The target is ADP-ribose pyrophosphatase from Thermobacillus.

Target sequence: MNPYPDYRIAVEAIIVHEGKVLLAKRADNGAWYVPAGKAKYEETPKEAVIREVREETNLEVDSIEELHVRAFKGRKASGDFYSVMFTYLVRPGNGDIRSFRLNDEHTEYAWAGRQELGDSRYDSLLPEVRRIVANVLSSRW

Starting nanobody sequence: EVQLVESGGGLVQAGGSLRLSCVASGINANLPWAAWYRQPPGNERDWVATIFGDSTSYADSVKGRFTVSRDNAKNTLYLQMNSLEPEDTATYYCWDDFEKIWGQGTLVTVSS

The predicted pose of the binder on its target:
């Protein structure tokens, strides 16, 4: 029996610009979240988050900083699976969002500051992600 | 082929309680990131509650009255609904975020 399971890798991007963070409304379920996706074969988590940001927002990435990592176990009929989720702080290239454009994975967006984050429209945002976003906004006024 | 099947809906008097269940059929039995939504008659589908790992969150309209939980051994998501109000009348759907699938829905009707 292999004692070293394979892990799925997922990434989340906390994209910050001028003291605000990008939140977007997901097309599949209408929940508010941050850009996110899964790593492809042979991608590192950093490569994955850069690609997901480009694909979902058309933004280039200047820098990324790891904010949080968590692992969890899931179960399918075919057996257990394991996942690791990396949350990155992302700054757009040259501090510029003029090229920003959502792809079809999201239907709405907002650049949210600290005040906006408390709006009930964002209640569907996961508590862990909300806490991370709040900390970013507090540290980067 | 793989479906989420909700159950436990029905007609209940205001102030009453119901417990909804969502069971995965087939191979997508895991609900580590899952949610309940509801669609009132003639309205859009609204988010109700989410569970992700040990974290839970709720829409303001249901806080204190509804509790989401999960039994990983049974691959079942639950929604305990207490102090029901006529405004809670809706078709309730479960959502599996990892597999990106909806359940078929179960109707809850709360009479005054």
């Amino acid at each position: 029996m292999n004692p070293y399971p394979d892990y799925r890798i997922a990434v989340e991007a906390i994209i910050v610009h001028e003291g605000k963070v990008l939140l977007a409304k997901r097309a599949d379920n209408g929940a508010w979240y941050v850009p996110a996706g899964k790593a492809k074969y042979e991608e590192t988590p950093k490569e994955a988050v850069i690609r997901e940001v480009r694909e979902e927002t058309n933004l280039e990435v200047d820098s990324i900083e790891e904010l949080h990592v968590r692992a969890f176990k899931g179960r399918k009929a075919s057996g257990d699976f394991y996942s690791v989720m990396f949350t990155y702080l992302v700054r757009p290239g040259n501090g510029d969002i003029r090229s920003f454009r959502l792809n079809d994975e999201h239907t709405e967006y907002a650049w949210a500051g600290r005040q906006e984050l408390g709006d009930s429209r964002y209640d569907s945002l996961l508590p862990e992600v909300r806490r991370i976003v709040a900390n970013v906004l507090s540290s980067r006024w | 082929e793989v479906q989420l099947v909700e159950s436990g809906g029905g007609l209940v008097q205001a102030g009453g309680s119901l417990r909804l269940s969502c069971v995965a059929s087939g191979i997508n039995a895991n609900l580590p990131w899952a949610a309940w939504y509801r669609q009132p008659p003639g309205n859009e589908r609204d988010w109700v509650a989410t569970i992700f790992g040990d974290s839970t969150s709720y829409a303001d309209s249901v806080k204190g009255r509804f509790t989401v939980s999960r039994d990983n051994a049974k691959n079942t998501l639950y929604l305990q609904m207490n102090s029901l109000e006529p405004e809670d009348t809706a078709t309730y759907y479960c959502w599996d975020d990892f597999e990106k699938i909806w359940g078929q829905g179960t109707l809850v009707t709360v009479s005054s």

The structures and binding effects described here are computed predictions, not measurements.

The first candidate makes the edit F98M in the binder's CDR3, where the phenylalanine rests against target F72 and F81. The edit is predicted to be neutral, and the starting design remains the current lead. Methionine keeps only the F72 contact, which suggests that an aromatic ring is dispensable here.

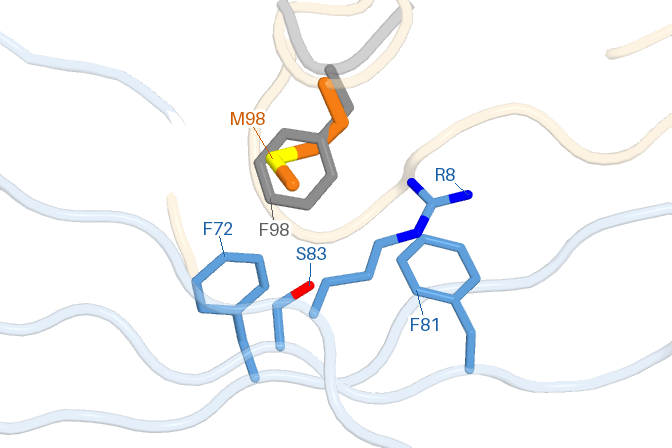
F98M near target R8, F72, F81 and S83, with the old side chain gray, the new one orange and target residues blue. Throughout, dashed lines are the polar contacts of just the one model drawn; a bond that most other predictions lack is treated as absent in the text.

P32F replaces a CDR1 proline that lies against target G74. The modelled interface improves, and this becomes the current lead. F32 meets target F72, and pairing the two rings probably buries more nonpolar surface. Other contacts also shift: binder V2 reaches target A77, for example, while binder F52 leaves target R70.

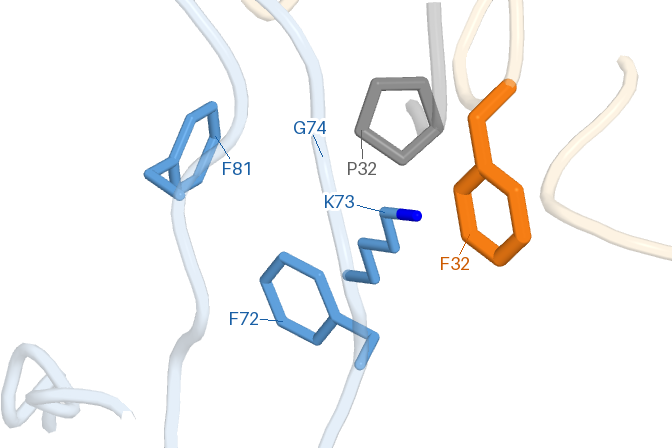
P32F beside target F72, K73, G74 and F81.

K100H changes a CDR3 lysine that forms a salt bridge with target D28 but also sits near the positive R26. The candidate scores level with the current lead and is set aside. Histidine only grazes both residues, so the lost attraction and the relieved repulsion may cancel.

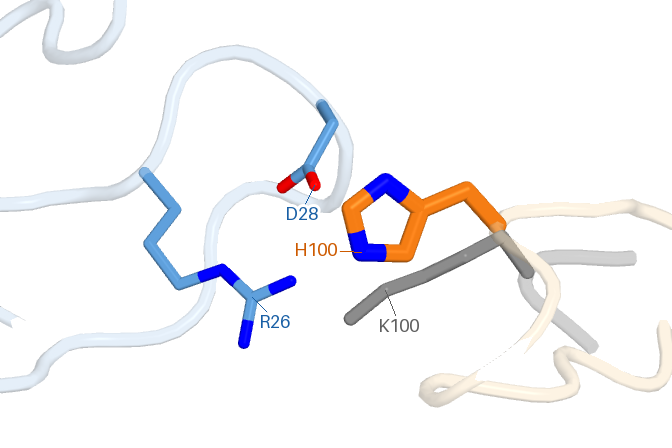
K100H with target R26 and D28.

In CDR2, F52G removes a ring that leans on target L126. The result is a poorer predicted binder. Glycine hardly reaches L126, and binder S57 loses its contact with target P127. The likely cost is an uncovered hydrophobic patch, perhaps along with a looser loop.

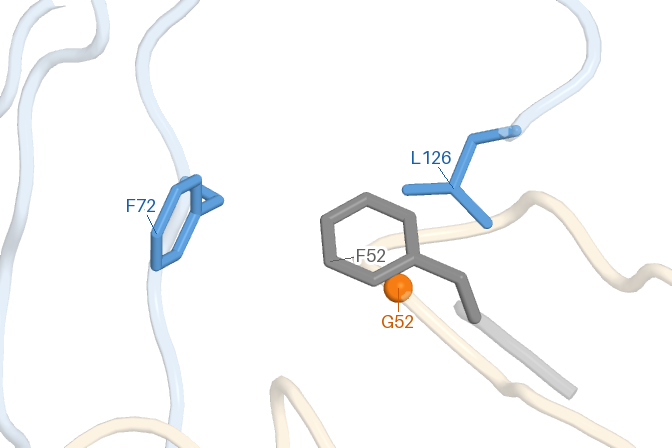
F52G with target F72 and L126.

S57A takes the hydroxyl off the CDR2 serine that touches target P127. This is predicted to strengthen binding, and the edit joins P32F in the current lead. Alanine touches the same proline, so the contacts alone do not explain the gain. A methyl group may simply suit that nonpolar ring better.

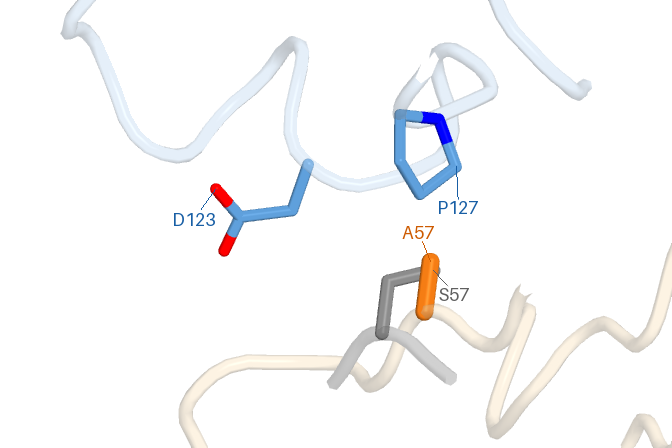
S57A near target D123 and P127.

N28F/A29T alters two CDR1 residues that only brush target K76 and R75, respectively. Predicted binding is essentially unchanged, and neither edit is kept. Binder F28 lies against R75, T29 hydrogen-bonds to that arginine's backbone, and E99 reaches target A77, but these added contacts bring no evident benefit.

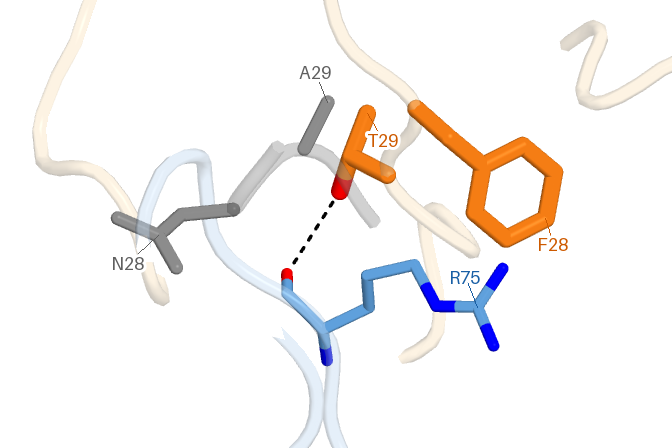
N28F/A29T near target R75, with the old binder overlaid on the new pose.

F52E puts a carboxylate in place of the binder ring that, in the current lead, contacts target F72 and L126. The modelled interface deteriorates. Glutamate still touches L126 and forms a salt bridge with target R70, but it loses F72. The new ion pair apparently cannot replace the aromatic packing.

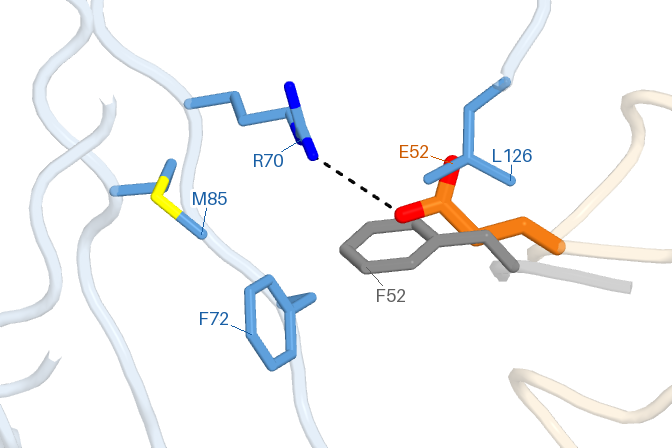
F52E among target R70, F72, M85 and L126.

W95E/D97V changes two CDR3 residues. W95 lies across target D28 and N29, while D97 makes a salt bridge with target R26 and a hydrogen bond to N29. The candidate scores far below the current lead, and its placement on the target cannot be modelled reliably. Losing a broad ring and an ion pair is a plausible cause, though their shares cannot be separated.

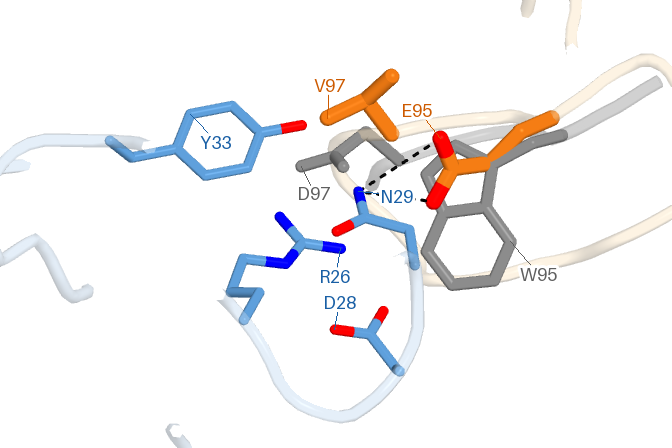
W95E/D97V with target R26, D28, N29 and Y33.

N28P/S55D edits CDR1 and CDR2 at positions that lightly touch target K76 and P127, respectively. Together the edits are predicted to be neutral, so the current lead stands. The proline meets target R75, and the aspartate settles against P127 and pairs with target R131. Repulsion from nearby target E128 may offset that salt bridge.

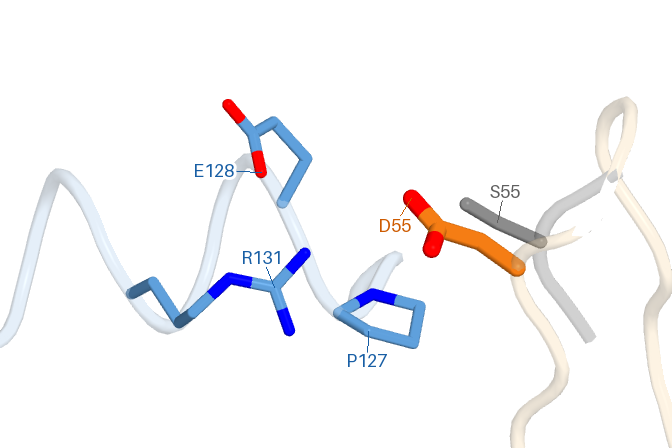
S55D beside target P127, E128 and R131.

W33Q replaces the CDR1 tryptophan that sits against target Y33 and L126. The edit is predicted to weaken binding. Glutamine gives up both contacts and only skims target R26, while binder D97 loses its hydrogen bond to target N29 and sits near the like-charged D28. A smaller, polar side chain probably cannot fill the space the indole occupies.

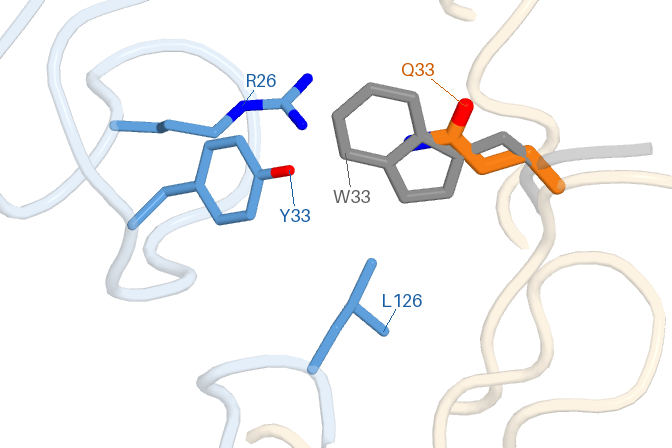
W33Q with target R26, Y33 and L126.

F32L/W33G changes neighboring binder rings, the first contacting target F72 and the second target Y33 and L126. This candidate scores below the current lead. Leucine reaches target F72, G74 and F81, but glycine makes no lasting contact, and the hydrogen bond from binder D97 to target N29 disappears. Given W33Q, the missing tryptophan is the likelier cause, although neither edit is tested alone.

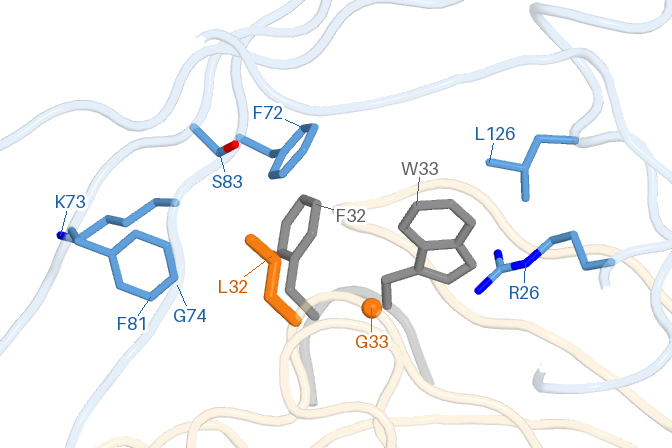
F32L/W33G amid target R26, F72, K73, G74, F81, S83 and L126.

D97F substitutes a ring for the binder aspartate that engages target R26 and N29. It is predicted to be strongly deleterious, and no dependable bound arrangement emerges. Phenylalanine can supply neither the salt bridge nor the hydrogen bond, and its bulk probably fits this polar site poorly.

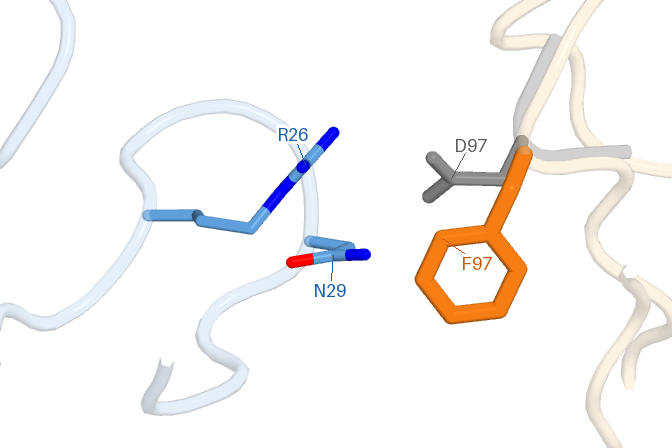
D97F with target R26 and N29.

F52I exchanges the binder ring on target F72 and L126 for a branched aliphatic side chain. The modelled interface deteriorates sharply. Isoleucine retains only L126, and the binder shifts: its W33, A57 and F98 lose target L126, P127 and F72, respectively, though some new contacts form. Hydrophobicity alone seems insufficient, and the flat ring may help seat the whole binder.

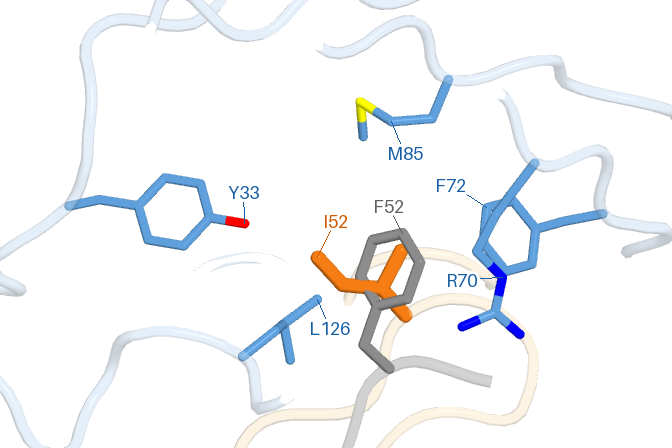
F52I among target Y33, R70, F72, M85 and L126.

D97E/F98L lengthens the CDR3 acid that engages target R26 and N29 and replaces the ring on target F72 and F81. This is a much poorer predicted binder. Glutamate keeps the R26 salt bridge without the N29 hydrogen bond, and leucine keeps only F81. Since F98M is tolerated, the longer acid may be at fault, but the paired edits leave this uncertain.

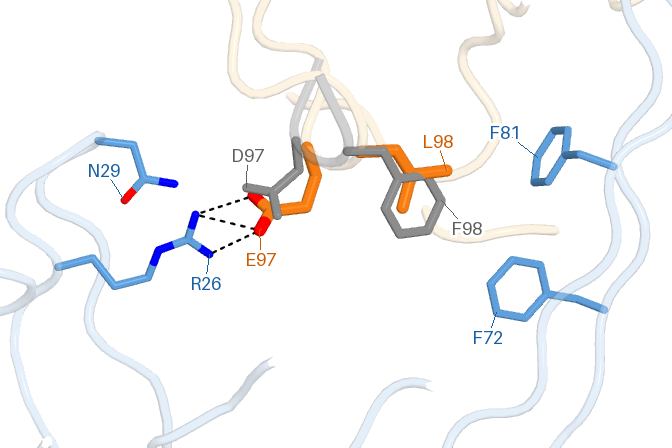
D97E/F98L with target R26, N29, F72 and F81.

N30S/F98Q changes a CDR1 asparagine resting on target R75, along with the CDR3 ring on target F72 and F81. The pair is predicted to be beneficial, and both edits enter the current lead. S30 contacts target K76, while Q98 scarcely meets F81. Binder I27 and A29 gain backbone-to-backbone hydrogen bonds with target S78 and A77, respectively, and binder F32 reaches F81. A better-seated CDR1 may explain the gain, which comes even though binder D97 loses its hydrogen bond to target N29. Neither edit can be credited alone.

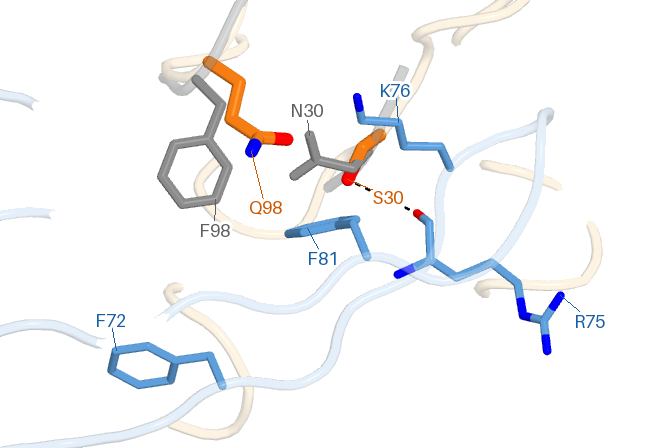
N30S/F98Q near target F72, R75, K76 and F81.

Q98R adds a positive charge where the binder's glutamine has only a glancing contact with target F81. The candidate scores about the same as the current lead and is not adopted. Arginine lies against F81, and binder N28 and D97 gain hydrogen bonds, but repulsion from target R8 and K76 may cancel these gains.

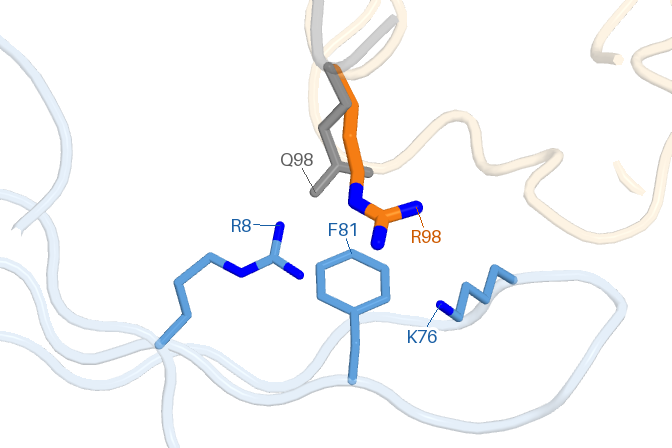
Q98R with target R8, K76 and F81.

W95R replaces the CDR3 indole covering target D28 and N29. The edit is predicted to weaken binding greatly and is dropped. Arginine touches both residues and even forms a salt bridge with D28, but it approaches target R26, which loses its own salt bridge to binder D97. Disrupting that pairing probably contributes, as may the loss of the ring.

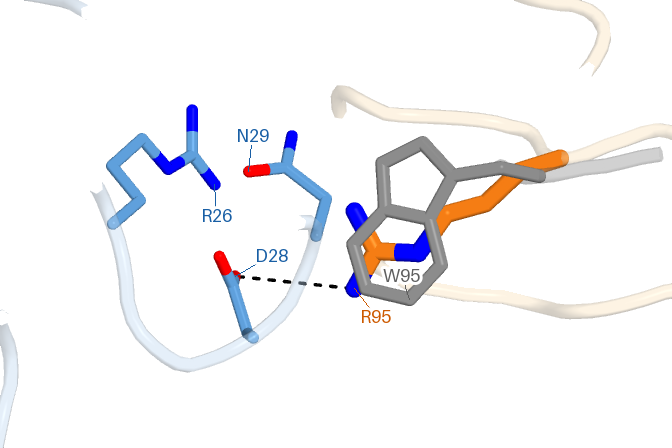
W95R beside target R26, D28 and N29.

The best design overall carries N30S/P32F/S57A/F98Q. It is a far better predicted binder than the starting nanobody, and its interface is modelled with confidence.

Final sequence: EVQLVESGGGLVQAGGSLRLSCVASGINASLFWAAWYRQPPGNERDWVATIFGDSTAYADSVKGRFTVSRDNAKNTLYLQMNSLEPEDTATYYCWDDQEKIWGQGTLVTVSS

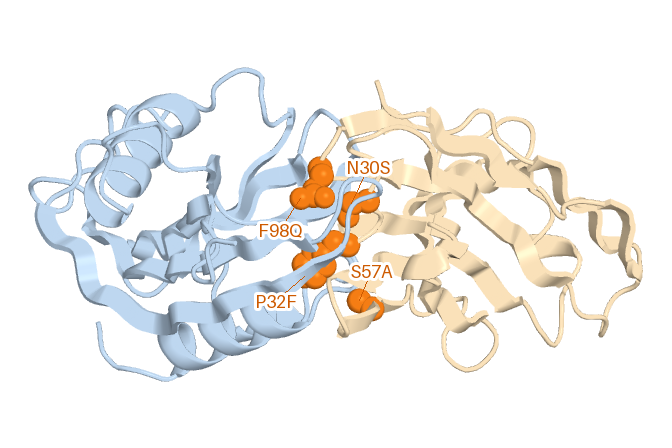
The whole final complex, with the target pale blue, the binder pale orange and side chains that differ from the start as orange spheres.

Against this target, the predictions favor aromatic side chains at binder positions 32, 33 and 52. F32 covers target F72, G74 and F81, W33 meets target Y33 and L126, and F52 spans target F72 and L126. Beside them, a small nonpolar A57 suits target P127. At the polar patch, the models favor binder W95 over target D28 and N29, with an aspartate at 97 paired to target R26. Binder S30 and Q98 are favored as a pair, accompanied by CDR1 backbone hydrogen bonds to target A77 and S78. Framework residues Y37, W47 and W102 also contact the target but are untested.

The predictions argue against small, acidic or branched replacements for binder F52, against shrinking W33, against a positive charge at 95 and against a hydrophobic residue at 97. Binder positions 28, 29, 55, 98 and 100 appear more tolerant. A new salt bridge is not enough to recommend an edit: those formed here come with a nearby like charge or with lost aromatic packing, and none improves predicted binding.